Mutating an antibody against a MoaD/ThiS family protein

A lone cysteine sits just ahead of the two glycines that end the target, a MoaD/ThiS family protein from Pseudomonadota. The binder is an antibody Fv with a heavy chain (HC) and a light chain (LC). Every structure and outcome here is a model's prediction, not an experimental result.

Target: MNDATATDNNVTISIRLFGAFRQFGDDSTVTVTLPGNAQVRDVREALKAHYAGDDNALALLKASAFATDQAVLDDDDSLPEGEPLSILPPVCGG

Starting antibody: VH: DVKLVESGGGLVKLGGSLKLSCAASGFDFGPILESWVRQTPEKRLELVATIIIEINSKYHPDTMKGRFTISRDNAKNTLYLQMSSLKSEDTALYYCARNSRGSRSRLEYWGQGTTLTVSS VL: DVVMTQTPLSLPVSLGDPASISCRSSQSLLNKDAYNKLHWYLQKPGQSPKLLIYKISNRASGVPDKFSGSGSGTDFTLKISRVEAEDQGVYFCSQDLKLSITFGGGTKLEIK

Folding the sequences together gives this model.
């Protein structure tokens, strides 16, 4: 008999950029590809790779949170299904 | 070292209106989520409204919907609650609260509260 | 909405004794990754609530290790290994899975 396979296709996640993140490129979103069982921490890691070499972007990413329109997410939360994901930097005070 | 200070509470007649304010001061790395939470005379805590600040996403429980409106002036770092059609069950101590930036509770920092009394 | 039920409502405790507070949710607070958005607050007399335990078992900054939280799904427990006078107040559990945050009815802990 054929092996039972639990194939989980990668998903493409579009992250809406808010605040100071918009200054690191021309786009209003960043797209990453992750496994279907990924967590929010995996998005943060993918963005670290995306911003590699930009110390200002990496520092901002460390201080930022993720949210949907209906929830603020922790790093160990599952990715939302069918909802846009936003990265929310701290409001710049200096 | 964020300090939250509520104001605008007082004595209001049934059916009246009142606007609460919550001013934030101190070191502020920008909140993500802020809420109004009330404590009834029976000491129960109830969410009144929540806002996710940068995306301007707002939530009101059904019992508050249509009567209470949360809003924020980001330039003034001030949260508001517009209340109308006040009922006796709205008598409470009203707190503002905000999350920390860590993976913690949505309601880590609390003000000292402002009291609303609705009289017949 | 998720209803949070605390027991007991009143908890008199002798100085130095352990204490235990139960919180139940009307629906599971697990999502598919098996974590819970269940928190505990302490409101000392005359003060606003203060975060004590977040995400079931993590102590907030400055909270002594005599406080511990446990549970999963719908059943959660806060334990205090040795009660001292400064531990008096009302303890609330809360869930914040989504923006619809709800609280338990509170447990008043006092030294008898």
């Amino acid at each position: 008999m054929n092996d039972a396979t639990a194939t989980d296709n990668n998903v493409t996640i579009s992250i809406r950029l808010f605040g100071a993140f918009r200054q690191f490129g021309d786009d209003s979103t960043v797209t990453v590809t992750l496994p279907g069982n990924a967590q929010v921490r995996d998005v943060r890691e993918a963005l670290k790779a995306h911003y590699a070499g930009d110390d200002n972007a990496l520092a901002l990413l460390k201080a930022s949170a993720f949210a949907t329109d209906q929830a603020v997410l922790d790093d160990d939360d599952s990715l939302p299904e069918g909802e846009p994901l936003s990265i929310l930097p701290p409001v710049c005070g200096g | 070292d964020v300090k939250l200070v509520e104001s605008g509470g007082g004595l209001v007649k049934l059916g009246g209106s009142l606007k609460l304010s919550c001013a934030a001061s101190g070191f502020d790395f920008g909140p993500i989520l802020e809420s109004w939470v009330r404590q009834t005379p029976e000491k129960r805590l109830e969410l009144v409204a929540t806002i996710i600040i940068e995306i301007n996403s707002k939530y009101h429980p059904d019992t508050m919907k249509g009567r209470f409106t949360i809003s924020r002036d980001n330039a003034k770092n001030t949260l508001y609650l517009q209340m109308s059609s006040l009922k006796s069950e709205d008598t409470a101590l009203y707190y503002c609260a905000r999350n920390s930036r860590g993976s913690r509770s949505r309601l880590e920092y609390w003000g000292q509260g402002t009291t609303l009394t609705v009289s017949s | 909405d998720v209803v949070m039920t605390q027991t007991p409502l009143s908890l008199p405790v002798s100085l130095g004794d352990p204490a235990s507070i139960s919180c139940r949710s009307s629906q599971s607070l697990l999502n598919k990754d098996a974590y819970n958005k269940l928190h505990w607050y302490l409101q000392k007399p005359g003060q606003s609530p203060k975060l004590l335990i977040y995400k079931i078992s993590n102590r907030a900054s400055g909270v002594p290790d005599k406080f511990s939280g446990s549970g999963s799904g719908t059943d959660f427990t806060l334990k205090i290994s040795r009660v001292e006078a400064e531990d008096q107040g009302v303890y609330f559990c809360s869930q914040d899975l989504k923006l619809s945050i709800t609280f338990g009815g509170g447990t008043k802990l006092e030294i008898k």

Numbering is sequential along each chain. Antibody residues carry HC or LC, and unlabelled residues are the target's. Each variant is made from the incumbent, the best design so far, and compared with it.

Q: Where does HC G30→F + HC L33→F + HC I55→Y + LC L99→M land relative to the incumbent in predicted binding?

A: Far below it, with no reliable pose. In the incumbent, HC G30 and HC L33 in CDR-H1 graze V91 and pack on V72, respectively. HC I55 in CDR-H2 meets F18 and D69, and LC L99 in CDR-L3 meets Q70. The new rings may crowd the interface, but no single mutation can be blamed.

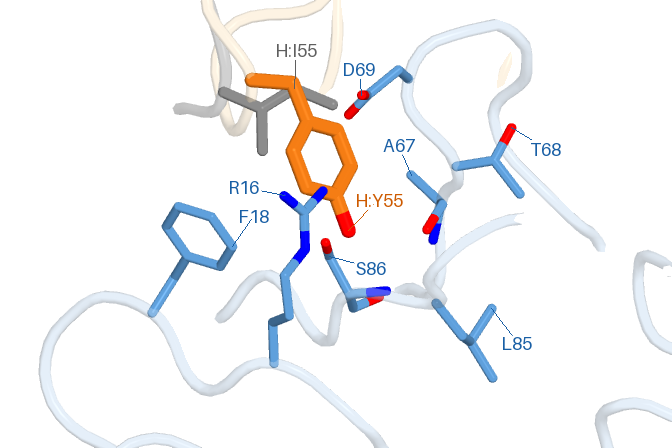
HC I55→Y overlaid on the earlier pose near F18 and D69, with the old side chain gray, the new one orange and target residues blue. The close-ups each come from a single predicted structure, whose polar contacts are dashed; some don't hold up in repeat predictions, and the text doesn't count them.

Q: Does LC L99→F damage predicted binding?

A: It does. The ring keeps leucine's contact with Q70 and adds D69, but HC R106 in CDR-H3 shifts toward A71, losing its V72 packing and D74 salt bridge. That indirect loss probably outweighs the gain.

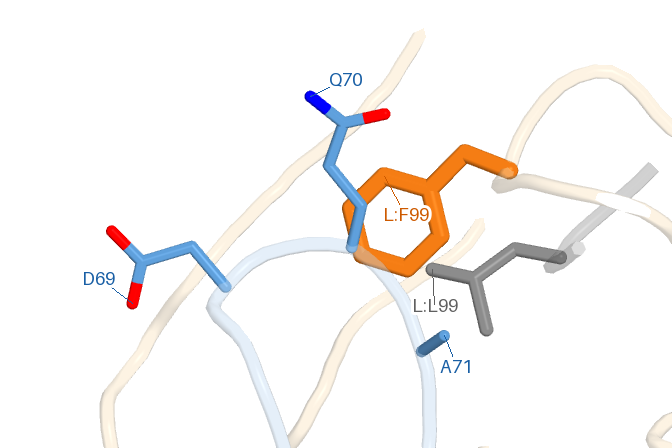
LC L99→F beside D69, Q70 and A71.

Q: Which is predicted to bind more tightly, HC G30→L + HC I52→A + HC I55→P + LC N31→F or the incumbent?

A: The incumbent, by far. The variant has no dependable pose. Alanine trims the CDR-H2 side chain that packs on A71 and V72, and proline constrains the same loop. The other mutations add bulk where there is little or no contact. Their effects cannot be separated.

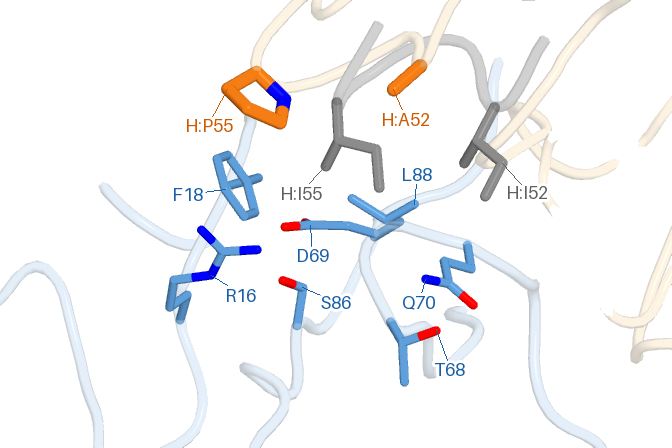
HC I52→A + HC I55→P near F18, D69 and L88.

Q: Does HC D28→Y + LC D33→K + LC K55→H + LC L99→K strengthen the predicted hold?

A: No, it becomes much weaker, and the pose is uncertain. HC D28 has no steady contact to lose. However, LC D33 in CDR-L1 hydrogen-bonds to S78, and LC K55 in CDR-L2 pairs with D74 and D76, which a mostly neutral histidine would do poorly. Those changes, or the new charge beside Q70, could contribute.

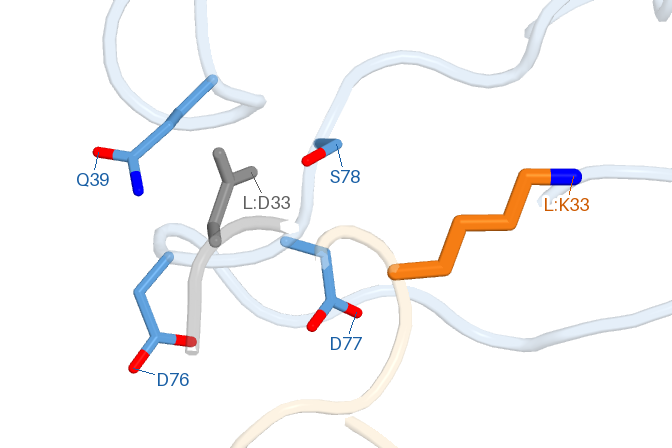
LC D33→K overlaid on the earlier pose near D76, D77 and S78.

Q: In predicted binding, is HC I52→R an improvement or a regression?

A: A large regression. Isoleucine rests on A71 and V72, while arginine yields no convincing pose. A long, charged side chain probably fits badly against this nonpolar patch.

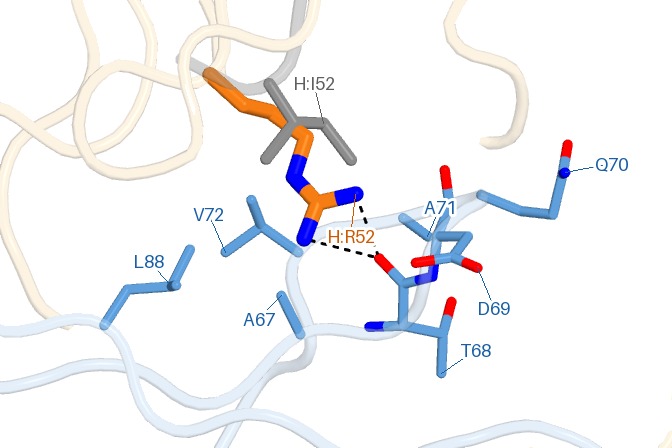
HC I52→R near A67, A71 and V72.

Q: Where does the model place HC S57→F + HC R101→D + HC R104→Y + LC D33→I relative to the incumbent?

A: Far below it, without a trustworthy pose. The mutations remove the polar groups with which HC S57 in CDR-H2 bonds to the D69 backbone and LC D33 bonds to S78. In CDR-H3, they reverse a charge beside P90 and replace HC R104, which has no steady contact. The cause remains unresolved.

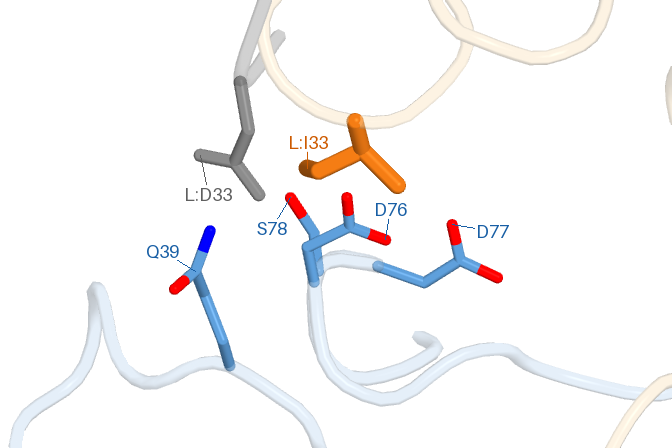
LC D33→I overlaid on the earlier pose near D76, D77 and S78.

Q: Is HC R104→P expected to harm binding?

A: No, predicted binding improves, and this variant becomes the incumbent. Proline only brushes V72, L73 and D74, and neighboring HC S103 loses its contact with D74. The contacts do not explain the gain, though proline may stiffen CDR-H3 in a useful shape.

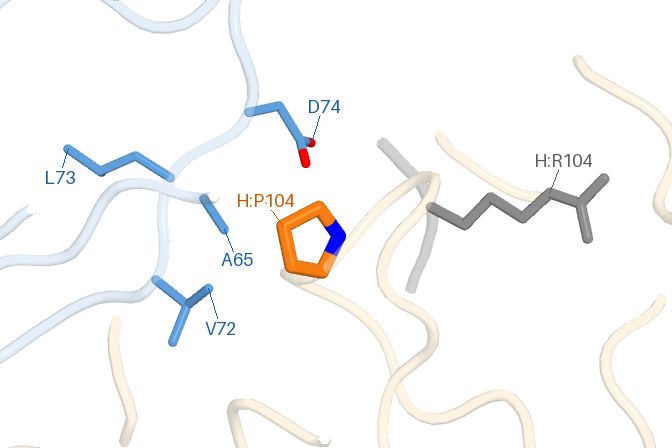
HC R104→P near V72, L73 and D74, with the old binder overlaid on the new pose.

Q: Between HC I52→Y and the incumbent, which has the tighter predicted binding?

A: The incumbent, by a wide margin. Isoleucine now packs on A67 and V72, and tyrosine leaves no credible pose. Taken with arginine, this suggests a space too tight for large side chains.

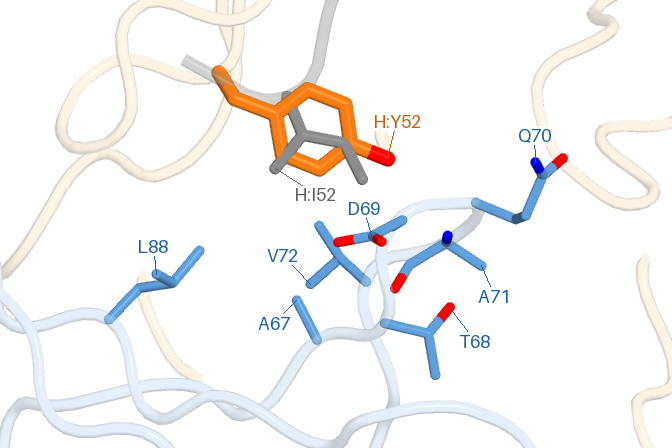
HC I52→Y near A67, A71 and V72.

Q: Does HC G30→S + HC R101→Y + LC N31→D + LC I56→V strengthen predicted binding?

A: Yes, and all four mutations carry forward in the new incumbent. Where arginine only skims the surface, HC Y101 packs on S64, A65, P89 and P90 and hydrogen-bonds to the P89 backbone. Aromatic rings often sit well against proline. HC S30 bonds to the backbones of V91 and G93, while HC D28 and HC F29 also engage this tail. The LC positions make no steady contact before or after. A better grip on the tail is the likely explanation, though no mutation is isolated.

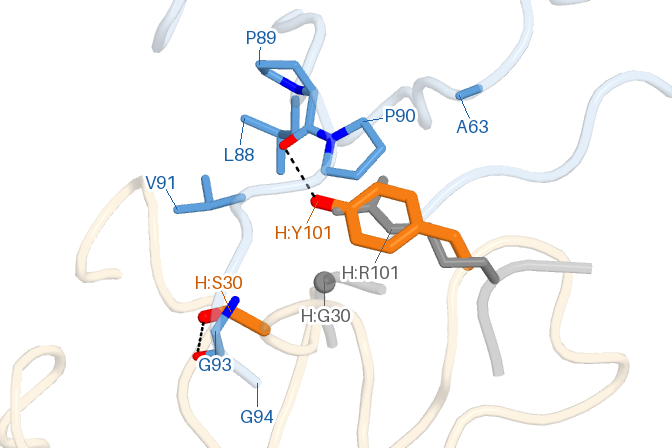
HC R101→Y + HC G30→S near P89, P90, V91 and G93.

Q: Is HC S30→Q + HC I55→V + HC R98→S + LC A34→Y a predicted improvement or regression?

A: A regression. HC Q30 touches P90 but lacks serine's bonds to V91 and G93, and HC S98 in CDR-H3 lacks arginine's bond to G94. HC V55 trades L88 for F18. LC Y34 in CDR-L1 gains packing on A71, L73 and P80, which apparently cannot offset the loosened tail.

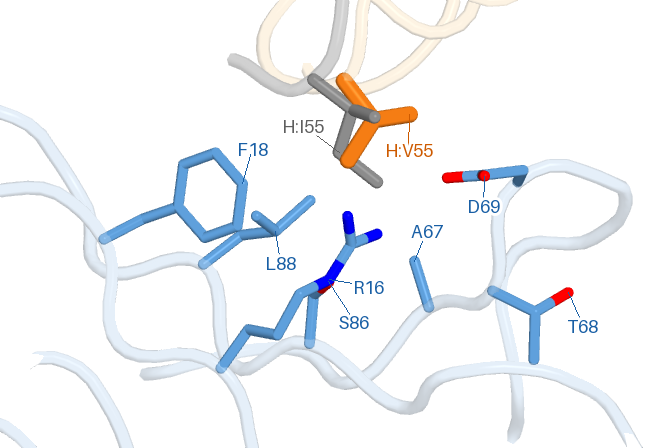
HC I55→V near F18 and L88.

Q: Where does HC D28→W + HC Y101→H + LC D33→S + LC L97→P land against the incumbent in predicted binding?

A: Below it. None of the new residues makes steady contact. The backbone bond from HC D28 to G93 disappears, as does the hold of HC Y101 on S64, A65, P89 and P90. These losses probably matter more than the faint contacts of LC D33 and, in CDR-L3, LC L97.

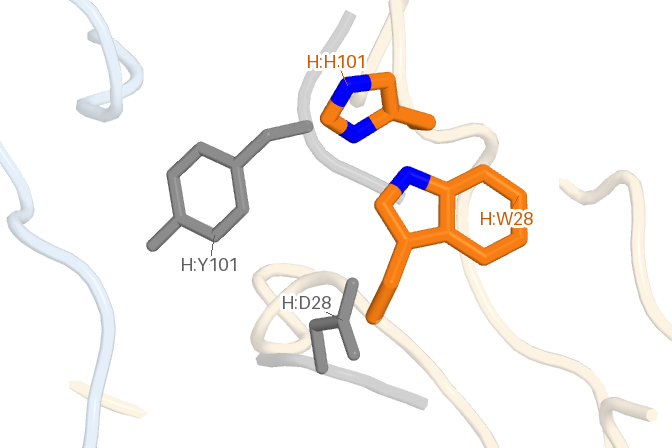
HC Y101→H + HC D28→W, with the old binder overlaid on the new pose and no target residue close enough to draw.

Q: Does HC I32→P + HC S57→I + LC D33→N + LC A34→G damage predicted binding?

A: It does, severely. In CDR-H1, isoleucine packs on A65 and V72, whereas HC P32 only grazes V72. HC I57 still touches D69 but has no hydroxyl and loses the hydrogen bond. LC N33 gains a bond to S78, and LC G34 gives up only light contact. The HC losses are the likelier causes.

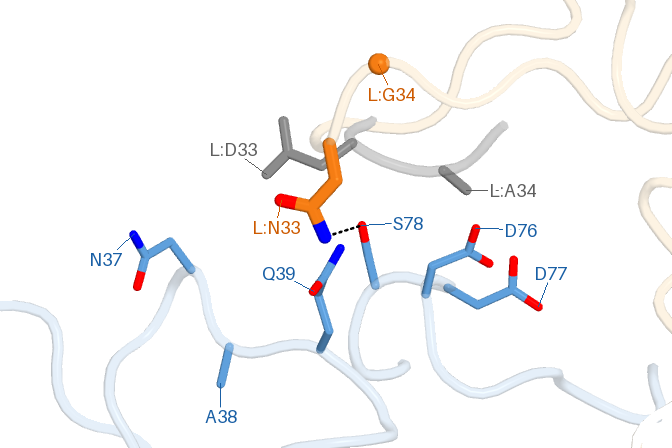
LC D33→N + LC A34→G near D76, D77 and S78.

Q: Which is modelled to bind more tightly, LC K98→R or the incumbent?

A: Neither; they look equivalent, so the incumbent stays. This CDR-L3 lysine lightly touches Q70 and A71, while arginine forms a salt bridge with E83. An exposed charge pair may gain little over contact with water.

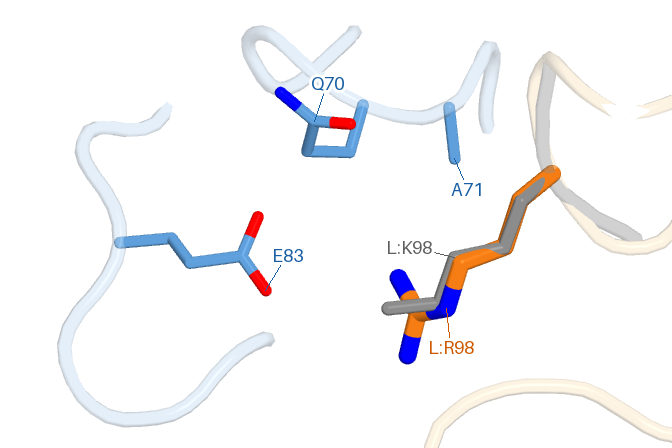
LC K98→R near Q70, A71 and E83.

Q: Does HC F27→L + HC I55→H + HC Y101→F + HC R106→L strengthen the predicted hold?

A: No, it becomes far weaker, and the pose shifts. HC L27 in CDR-H1 loses G94, and HC L106 loses arginine's backbone bond to V72 and salt bridge with D74. HC F101 keeps a ring but makes no steady contact, hinting that tyrosine's hydroxyl matters. HC H55 keeps L88 and adds F18. The blame cannot be divided among them.

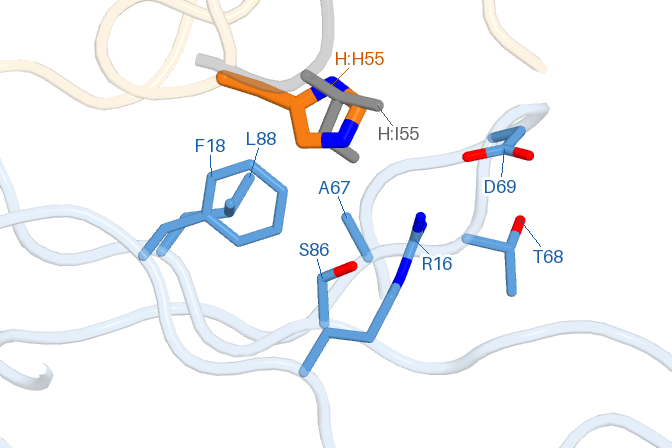
HC I55→H near F18 and L88.

Q: Is HC S57→P an improvement or a regression in modelled binding?

A: A large regression. Like isoleucine earlier, proline touches D69 without hydrogen-bonding to its backbone. HC S30 also loses its bond to G93, despite new packing elsewhere. Serine's hydrogen bond probably helps seat the antibody, and proline may also distort CDR-H2.

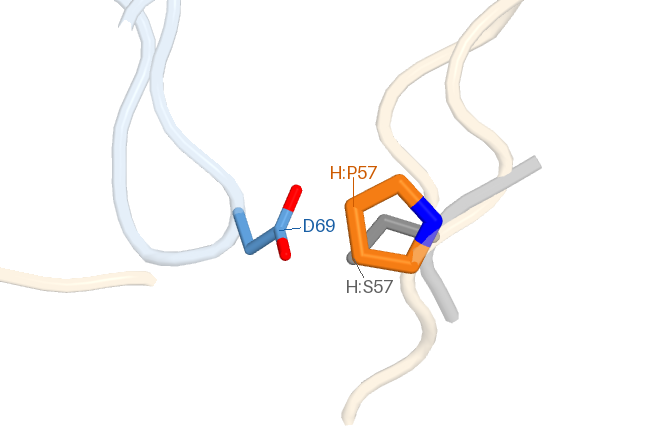
HC S57→P beside D69.

Q: Where does HC S30→E fall relative to the incumbent in predicted binding?

A: Below it. Glutamate keeps the backbone bond with V91 but loses the bond to G93. HC F27, HC R98 and the framework residue HC N77 all release G94. Its negative charge may repel the carboxylate that ends the target.

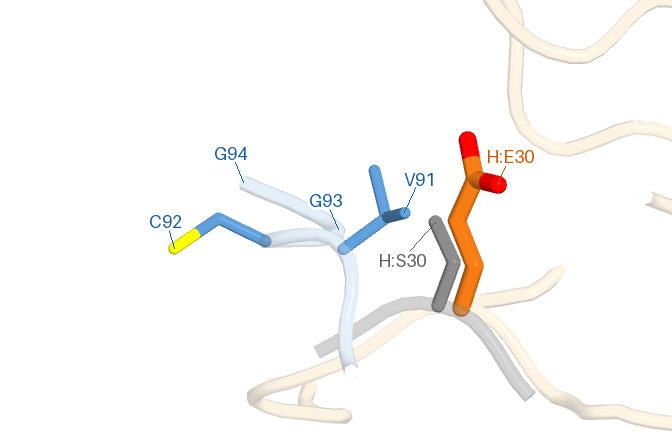
HC S30→E beside V91, C92, G93 and G94.

Q: Is HC S30→F expected to damage binding?

A: No, predicted binding is stable, and the incumbent stays. Phenylalanine also keeps the V91 backbone bond and loses the G93 bond, but it packs on V91, G93 and G94. That packing seems to compensate, even with LC K55 losing D76. The first variant's collapse therefore need not have come from phenylalanine here.

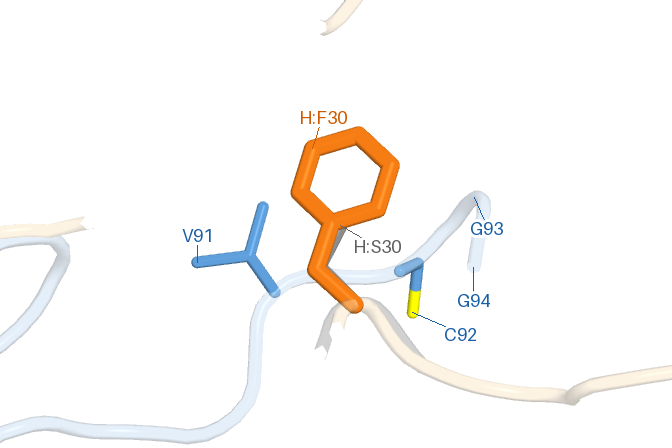
HC S30→F beside V91, C92, G93 and G94.

Q: Which has the tighter predicted binding, HC E54→Q + HC S103→T + LC D33→N + LC A34→G or the incumbent?

A: Neither, and the incumbent remains. HC Q54 in CDR-H2 turns faint contact into packing on L88 and V91 and a bond to the P89 backbone. HC T103 reaches D74, and LC N33 bonds to S78. Meanwhile LC G34 makes no steady contact, and CDR-H1 loses contacts with P90, G93 and G94, so gains and losses may cancel. The LC pair is tolerated here, which points to the HC mutations in the earlier variant that shared it.

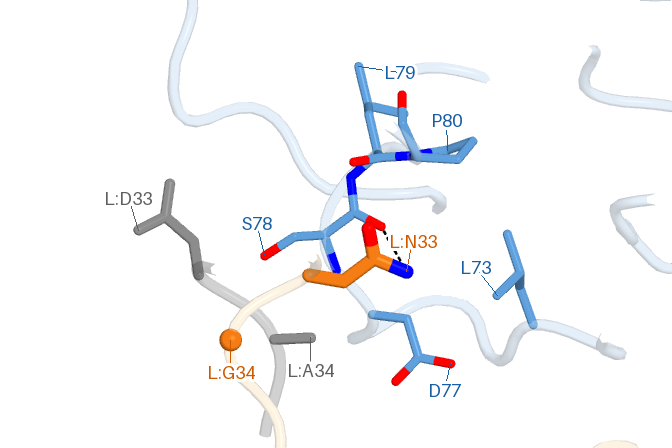
LC D33→N + LC A34→G near D77 and S78, with the old binder overlaid on the new pose.

The best design overall carries HC G30→S + HC R101→Y + HC R104→P + LC N31→D + LC I56→V. It is predicted to bind far better than the start, with a confidently modelled interface.

Final antibody: VH: DVKLVESGGGLVKLGGSLKLSCAASGFDFSPILESWVRQTPEKRLELVATIIIEINSKYHPDTMKGRFTISRDNAKNTLYLQMSSLKSEDTALYYCARNSYGSPSRLEYWGQGTTLTVSS VL: DVVMTQTPLSLPVSLGDPASISCRSSQSLLDKDAYNKLHWYLQKPGQSPKLLIYKVSNRASGVPDKFSGSGSGTDFTLKISRVEAEDQGVYFCSQDLKLSITFGGGTKLEIK

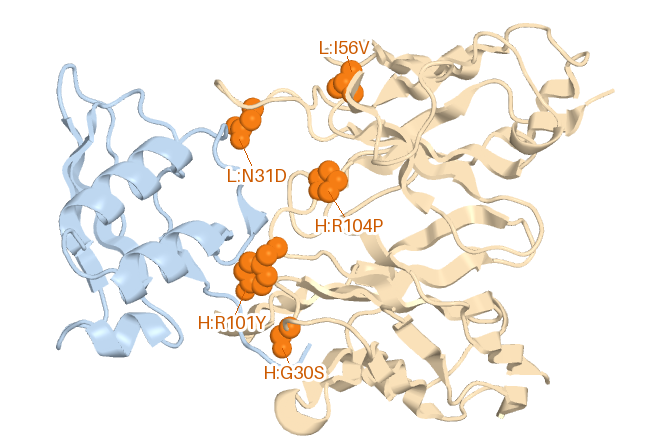
The final complex, with the target pale blue, the antibody pale orange and side chains that differ from the start as orange spheres.

The predictions favor a binder that holds the target's tail from P89 to G94. Tyrosine suits HC 101, and HC R98 bonds to the terminal residue. HC 30 can use serine for hydrogen bonding or phenylalanine for packing, but glutamate fares worse. Around A65 and V72, the favored surface is aliphatic, made of HC I32, HC L33 and HC I52, with no apparent room for arginine or tyrosine at HC 52.

The D69 backbone favors a small hydrogen-bonding partner such as HC S57, and Q70 is better served by leucine than phenylalanine at LC 99. The acidic D74, D76 and D77 are met by positive charges from HC R106, LC K37 and LC K55. Proline is favored at HC 104 but should be avoided at HC 57. Above all, the predictions discourage adding contacts at the cost of those that hold the tail, V72 and D74.